# Designing a minibinder for a bacterial DUF6950 family protein

Target sequence: MARLIDWQSRLTDYLIATARTPFRPGQQDCALWVAGAVAEMTGENPAPNADYSTIKAGLNVLKSLGFDDHVAFVAAHFEAVHPAFAQPGDIAVVAGDLDQSLGIVLGETVAVLKSSGWGHVPASTATQVFRV

Starting binder, 78 residues: SRKEKIIELIKKMLKIIWGEEADEEELEEAAENLYPLFKANPNSFVKAMEKQAKKKKPGIADWEFETLRQRLKAAAQQ

The predicted pose of the binder on its target:
Amino acid sequence: MARLIDWQSRLTDYLIATARTPFRPGQQDCALWVAGAVAEMTGENPAPNADYSTIKAGLNVLKSLGFDDHVAFVAAHFEAVHPAFAQPGDIAVVAGDLDQSLGIVLGETVAVLKSSGWGHVPASTATQVFRV
Amino acid sequence: SRKEKIIELIKKMLKIIWGEEADEEELEEAAENLYPLFKANPNSFVKAMEKQAKKKKPGIADWEFETLRQRLKAAAQQ
Repeated sequence: MARLIDWQSRLTDYLIATARTPFRPGQQDCALWVAGAVAEMTGENPAPNADYSTIKAGLNVLKSLGFDDHVAFVAAHFEAVHPAFAQPGDIAVVAGDLDQSLGIVLGETVAVLKSSGWGHVPASTATQVFRV
Repeated sequence: SRKEKIIELIKKMLKIIWGEEADEEELEEAAENLYPLFKANPNSFVKAMEKQAKKKKPGIADWEFETLRQRLKAAAQQ
């Protein structure tokens, strides 16, 4: 999939609009939130169409499609790039103490979904980057 | 600092856009979270803030929002 001409404006609108949207598995979680950002930038939502209400159920949906987790799903659909070459709009994987999270590269930071909206972490913490 | 001035502008604009008795802590946190987006693409950020404001009934704060938008736009050109 390819970026729309006005992808920067669309991404910015999306991030501002979702700044206060609470985390809710199956409605607004890190994978669906990132998928929504990609949909704004490209016009196509990469997320599988499935109903789930817990993180475990969402993982089971991915496993039923042949993917070990959300990172494997992203790796199958987007070209990997070295994190040093990350560009605004790319998908980033940020490793934490509990889990790998998806985020959107903004530049020197990565936007990541948190409990009450999104926040940011340094782009240097990204372990994998995928070109959107 | 310049960063702190920009964050304060963003916070004031968010207070107008959201229109609620938004918690000062929430506004500050949101503005800090949005700052990297302004830094990455200032022109797109200013345009998106204006678009969000147009979705609200602009009311009595319309000229104040425009003043803040112009100040943010000027900061983007430095």

All structures and outcomes here are model predictions, and none has been tested experimentally.

Variant 1. The starting binder, our first incumbent, receives the replacements Trp18→Gln, Phe45→Asn and Gln52→Tyr. Trp18 lies against target Ala19 and Arg20, Phe45 against Thr12 and Ile16, and Gln52 against Ile16. Is this beneficial, detrimental or neutral?

Prediction: Strongly detrimental. The binder cannot be placed reliably on the target. Trading two aromatic rings for small amides probably removes needed nonpolar surface.

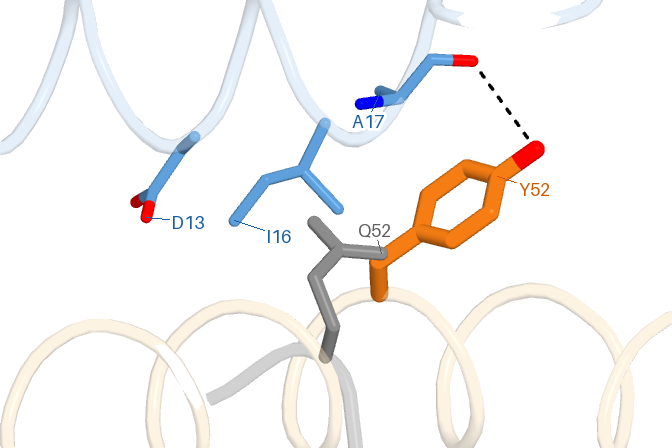
Gln52→Tyr near target Asp13, Ile16 and Ala17, with the old side chain gray, the new one orange and target residues blue. Throughout, dashed lines are the polar contacts of just the one model drawn; some don't hold up in repeat predictions, and the text doesn't count them.

Variant 2. Trp18→Val and Phe45→Leu alter the same two aromatic contacts, while Lys47→Arg changes a helix 3 residue with no steady target partner. Do they make the binder less effective?

Prediction: Yes, much less effective. No dependable binding arrangement emerges. Valine and leucine are hydrophobic, so size or shape may also matter at one or both aromatic positions.

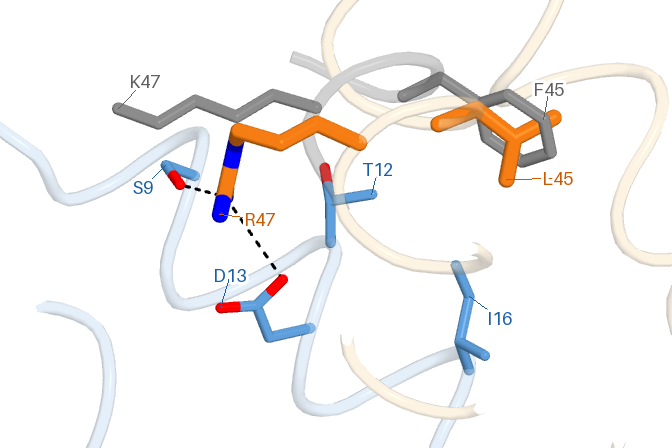
Phe45→Leu and Lys47→Arg near target Ser9, Thr12, Asp13 and Ile16.

Variant 3. Asn33→His is paired with Phe45→Ala. Asn33, in helix 2, hydrogen-bonds to the backbone of target Trp118 and rests against the strand from Trp118 to His120; Phe45 covers Thr12 and Ile16. Is this an upgrade on the incumbent?

Prediction: No, a large downgrade. The complex is too uncertain to read. Histidine may not reproduce the backbone bond, and alanine probably leaves a gap over target Ile16.

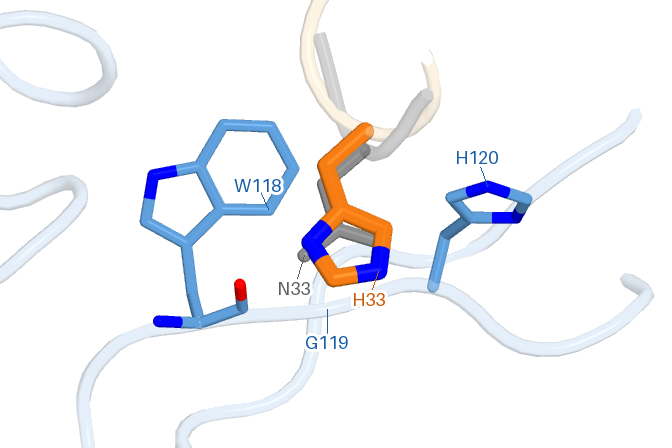
Asn33→His beside target Trp118, Gly119 and His120.

Variant 4. Ala48→Leu and Gln52→Tyr both fall in helix 3, where Ala48 meets target Thr12 and Asp13, and Gln52 meets Ile16. Which label fits: beneficial, detrimental or neutral?

Prediction: Detrimental. The binder's position is again unresolved. Both replacements add bulk, which may crowd the target helix.

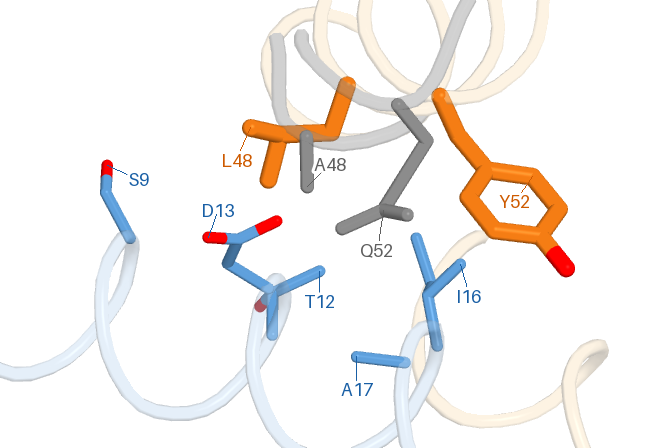
Ala48→Leu and Gln52→Tyr facing target Ser9, Thr12, Asp13, Ile16 and Ala17.

Variant 5. Leu34→Phe and Ala40→Leu change helix 2. Leu34 touches target Ile16 and Trp118, while Ala40 only grazes Leu106. Is the binder less effective for it?

Prediction: No, far more effective, and this becomes the incumbent. Phe34 keeps both partners and adds target Ala19, while Leu40 reaches Gln8 and Pro88. Both plausibly fill spare room with nonpolar surface, though their shares of the gain cannot be separated.

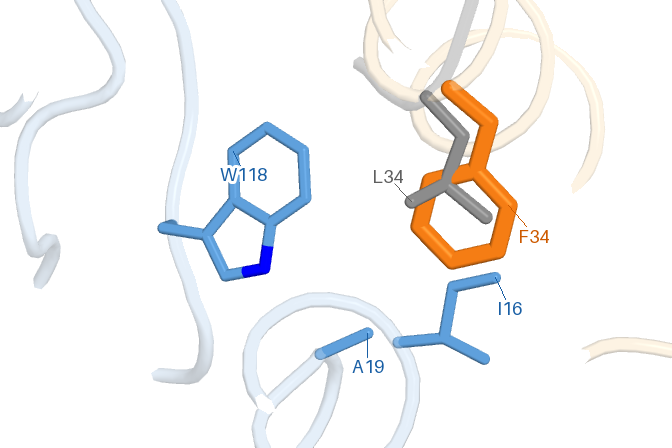
Leu34→Phe among target Ile16, Ala19 and Trp118.

Variant 6. Next come Pro36→Gln, Ser44→Ile and Lys51→Arg. In the incumbent, Pro36 touches target Leu106, Ser44 touches Ser9, and Lys51 forms a salt bridge with Asp13. Is this an upgrade?

Prediction: Yes, and all three are carried forward. Gln36 hydrogen-bonds to target Thr109 and contacts His120. Ile44 spans Gln8, Ser9 and Thr12, and Arg51 keeps the bridge while adding a hydrogen bond to Ser9. These gains apparently outweigh losses such as binder Asn41's bond to target Gln8. Removing proline may also steady helix 2.

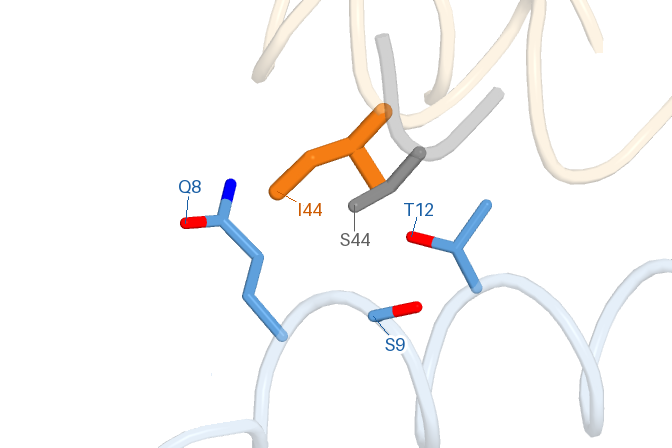
Ser44→Ile against target Gln8, Ser9 and Thr12.

Variant 7. The replacements are Met49→Leu, Lys56→Glu and Trp63→Lys. Met49 rests on target Ile16, while Lys56 in helix 3 and Trp63 in helix 4 have no steady partner. Beneficial, detrimental or neutral?

Prediction: Beneficial, giving a new incumbent. Leu49 only brushes target Ile16, and the other two remain without partners, so the contacts do not explain the gain.

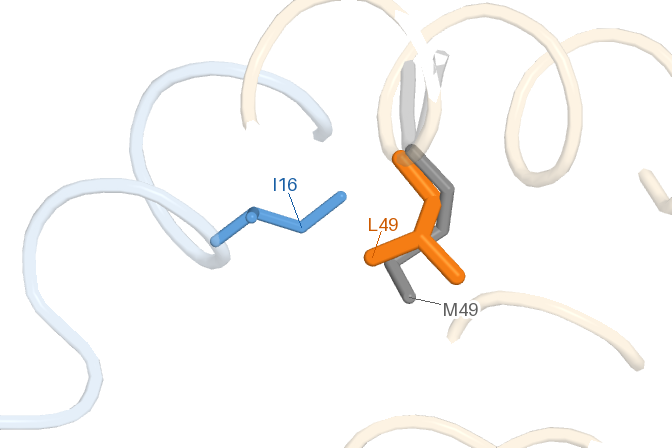
Met49→Leu near target Ile16.

Variant 8. Glu29→Asn and Lys39→Val change the helix 2 residues that form salt bridges with target Lys114 and Glu108, respectively. Phe45→Trp enlarges a ring lying on Ile16. Does the binder become less effective?

Prediction: Yes, less effective. Both bridges vanish, although Trp45 touches target Thr12 as well as Ile16. The lost charge pairs are a likely cause, but the larger ring may contribute.

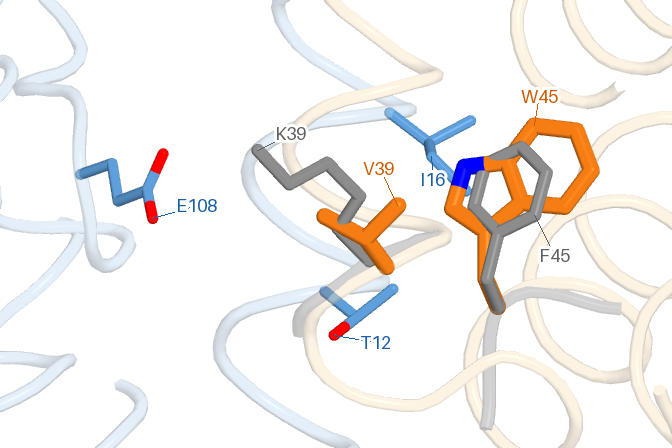
Phe45→Trp and Lys39→Val with target Thr12, Ile16 and Glu108.

Variant 9. Leu49→Ile comes with Arg51→Tyr. Leu49 skims target Ile16, and Arg51 bonds to Ser9 and Asp13. Is this an upgrade?

Prediction: No, a sideways move, so the incumbent stays. Ile49 is equally peripheral, and Tyr51 lies against target Asp13 without either polar bond. Arginine's bonds seem dispensable here, perhaps because the ring's contact compensates.

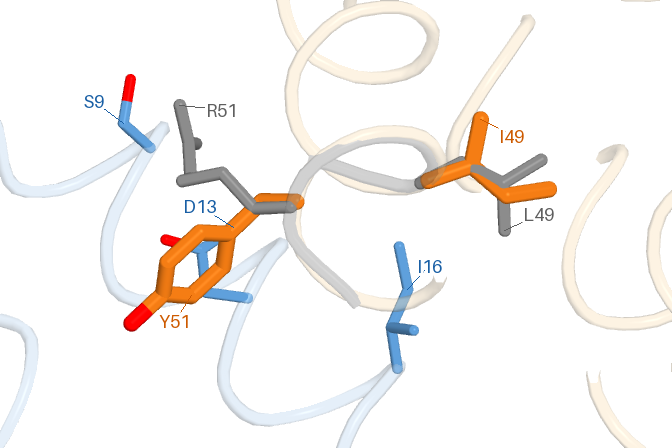
Arg51→Tyr and Leu49→Ile near target Ser9, Asp13 and Ile16.

Variant 10. Leu37→Gln, Asn41→Pro and Phe45→Trp are combined. Leu37 nestles among target Leu15, Leu106 and Trp118, Asn41 in the following loop grazes Gln8, and Phe45 meets Ile16. Are they beneficial, detrimental or neutral?

Prediction: Strongly detrimental. No trustworthy complex is obtained. Trp45 still allowed one in variant 8, so suspicion falls on polar glutamine in a hydrophobic patch, or on proline constraining the loop.

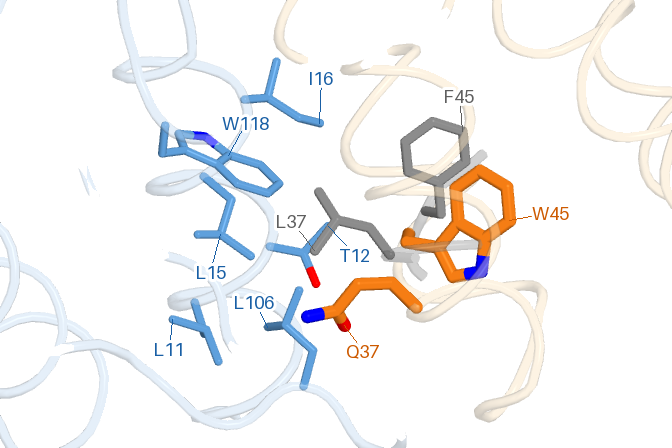
Leu37→Gln and Phe45→Trp with target Leu11, Thr12, Leu15, Ile16, Leu106 and Trp118.

Variant 11. Consider Glu29→Arg, Gln36→Val and Phe45→Tyr. Glu29 pairs with target Lys114, Gln36 bonds to Thr109 and touches His120, and Phe45 contacts Ile16. Do these make the binder less effective?

Prediction: Yes, much less effective. Arg29 bonds to the target backbone at Ser116 and Trp118, Val36 touches Leu106 and His120, and Tyr45 stays on Ile16. The new contacts probably cannot repay the loss of the Thr109 bond and the bridges to both Lys114 and Glu108.

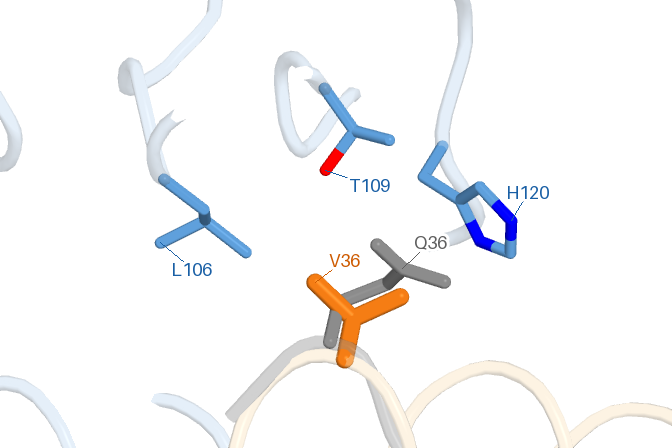
Gln36→Val near target Leu106, Thr109 and His120.

Variant 12. This one combines Trp18→Phe, Asn33→Tyr and Leu40→Ser. Trp18 covers target Ala19 and Arg20, Asn33 bonds to the Trp118 backbone and His120, and Leu40 touches Gln8 and Pro88. Is it an upgrade?

Prediction: No, a large downgrade. Phe18 keeps only target Arg20, and Ser40 bonds to Gln8 but leaves Pro88. Tyr33 spreads to Ala19 and Ala111 yet makes neither hydrogen bond, and binder Gln36 loses its bond to target Thr109. Broader contact seems a poor substitute for these bonds, though all three replacements may contribute.

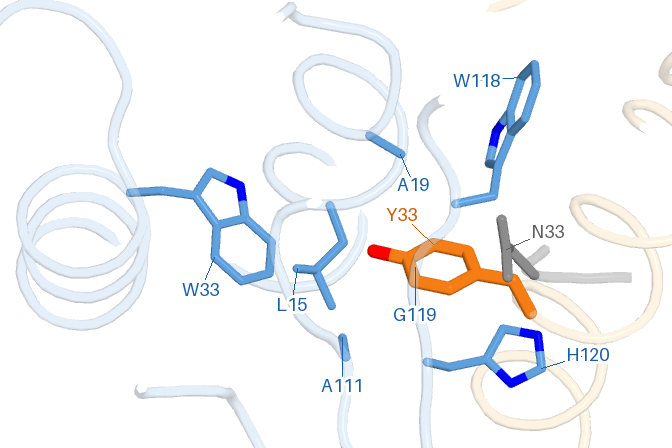
Asn33→Tyr with target Leu15, Ala19, Trp33, Ala111, Trp118, Gly119 and His120.

Variant 13. Lys5→Arg and Arg71→Gln alter residues in helices 1 and 4 without steady target contacts. Ala48→Ser alters one touching target Thr12. Which is it: beneficial, detrimental or neutral?

Prediction: Neutral, and the incumbent remains. Ser48 keeps target Thr12 and hydrogen-bonds to Asp13, while the other two still lack partners. Serine is probably small enough to fit, but its bond brings no evident gain.

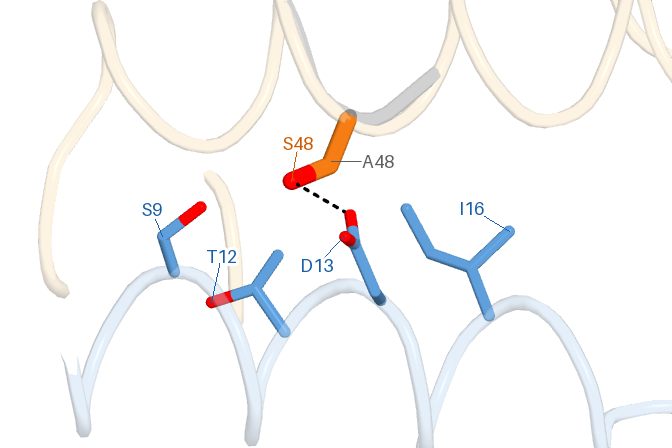
Ala48→Ser near target Ser9, Thr12, Asp13 and Ile16.

Variant 14. Ala22→Pro, Asn33→Tyr and Gln52→Glu are made together. Ala22, in a loop, grazes target Arg20, Asn33 bonds to Trp118 and His120, and Gln52 lies on Ile16. Is the binder less effective?

Prediction: Yes, far less effective. Pro22 and Glu52 keep the old contacts, but Tyr33, against target Ala111, Trp118 and Gly119, again loses both hydrogen bonds. Binder Trp18 also leaves target Ala19. Tyrosine is the common suspect with variant 12, although it is never tried alone.

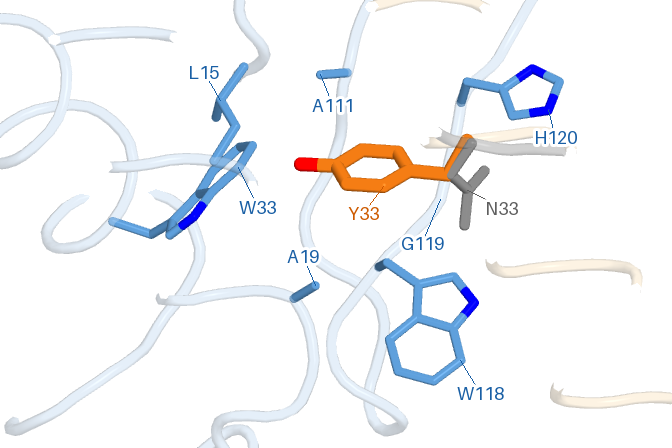
Asn33→Tyr beside target Leu15, Ala19, Trp33, Ala111, Trp118, Gly119 and His120.

Variant 15. Lys39→Arg, Leu40→Phe and Asn41→Val change three neighbors. Lys39 pairs with target Glu108, Leu40 meets Gln8 and Pro88, and Asn41 brushes Gln8. Is this an upgrade on the incumbent?

Prediction: No, a sideways move, and it is not carried forward. Arg39 preserves the bridge, Phe40 adds target Trp7 and Leu11, and Val41 settles against Gln8. This edge seems to accept more bulk without rewarding it.

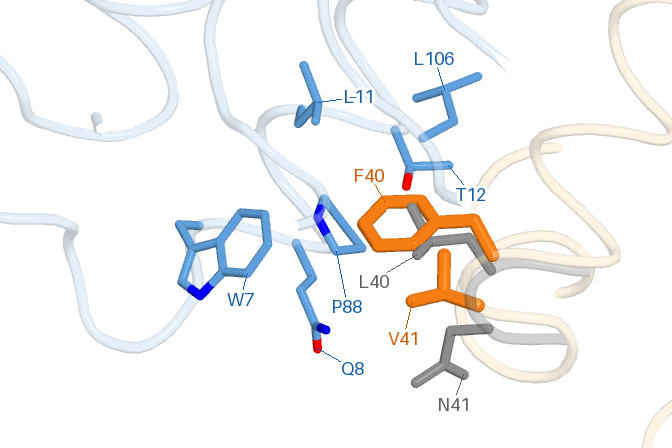
Leu40→Phe and Asn41→Val with target Trp7, Gln8, Leu11, Thr12, Pro88 and Leu106.

Variant 16. Asn33→Glu, Leu37→Arg and Leu40→Ile all lie in helix 2. Asn33 bonds to target Trp118 and His120, Leu37 contacts Leu15, Leu106 and Trp118, and Leu40 contacts Gln8 and Pro88. Beneficial, detrimental or neutral?

Prediction: Strongly detrimental. The binder has no credible placement. Arginine would put a charge in the hydrophobic patch, and glutamate lacks asparagine's side-chain hydrogen-bond donor; either could be responsible.

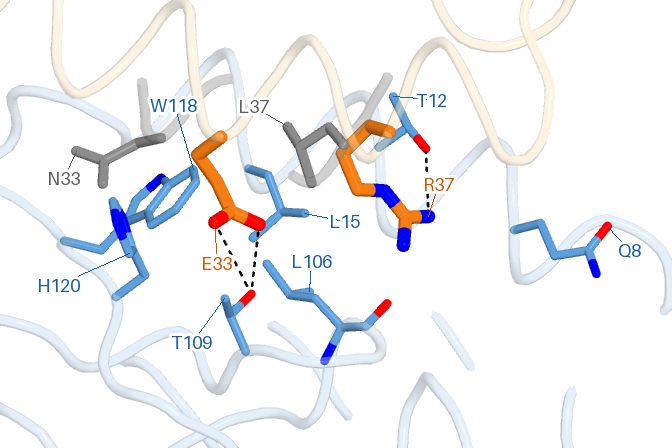
Asn33→Glu and Leu37→Arg with target Gln8, Thr12, Leu15, Leu106, Thr109, Trp118 and His120.

Variant 17. The replacements are Leu37→Trp, Leu49→Val and Arg51→Leu. Leu37 sits among target Leu15, Leu106 and Trp118, Leu49 skims Ile16, and Arg51 bonds to Ser9 and Asp13. Do they make the binder less effective?

Prediction: Yes, much less effective. Trp37 gains target Trp7, Gln8, Leu11 and a hydrogen bond to Thr12, but leaves Trp118. Val49 stays peripheral and Leu51 has no steady partner. Binder Glu29 and Gln36 also lose their polar bonds, suggesting that the bulky ring displaces helix 2.

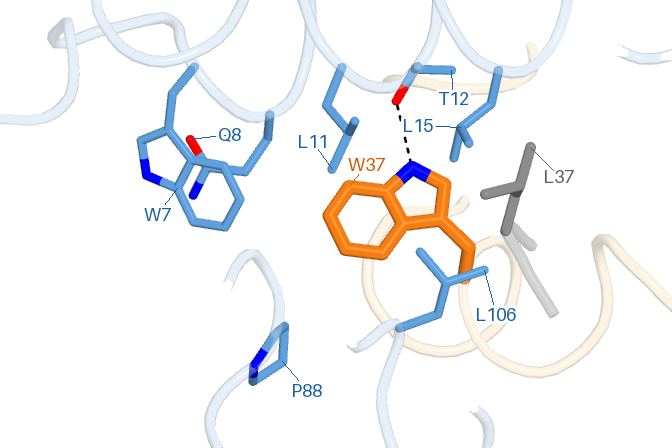
Leu37→Trp among target Trp7, Gln8, Leu11, Thr12, Leu15, Pro88 and Leu106.

The best design overall is variant 7, which also carries the replacements of variants 5 and 6. It is predicted to bind far better than the starting binder, with a confidently modelled interface.

Final binder: SRKEKIIELIKKMLKIIWGEEADEEELEEAAENFYQLFKLNPNIFVKALERQAKKEKPGIADKEFETLRQRLKAAAQQ

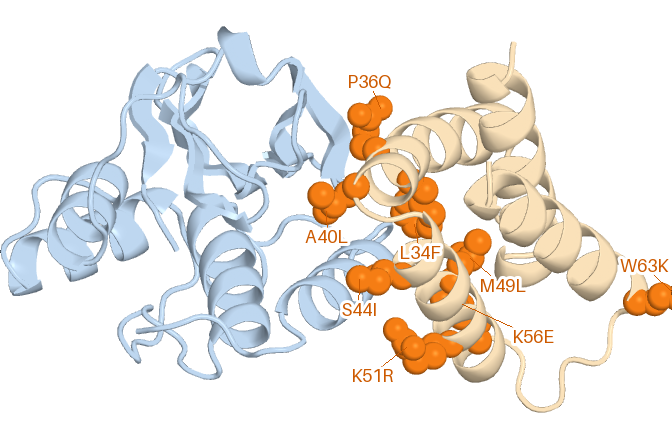
The final complex, with the target pale blue, the binder pale orange and side chains that differ from the start as orange spheres.

What does this target want from a binder? Since replacements always come in groups, advice on single positions is inferred. The predictions favor a hydrophobic center: binder Phe34 against target Ile16, Ala19 and Trp118, Leu37 against Leu15, Leu106 and Trp118, and Phe45 against Ile16. Around it they favor binder Trp18 over target Ala19 and Arg20, leucine or phenylalanine at position 40 by Gln8 and Pro88, Ile44 along the target helix, and a small residue at 48 by Thr12.

The favored polar contacts are binder Asn33 to the target's Trp118 backbone and His120, Gln36 to Thr109, Glu29 to Lys114, and lysine or arginine at 39 to Glu108. Binder Arg51 pairs with target Asp13, though tyrosine appears to serve too.

The predictions argue against polar, charged or oversized residues at binder position 37, added bulk at 48 and 52 together, and giving up both salt bridges at 29 and 39. Every variant that replaces Trp18, Asn33 or Phe45 is also predicted to bind less well. Extra contacts are favored only when the core packing and most of these polar bonds survive.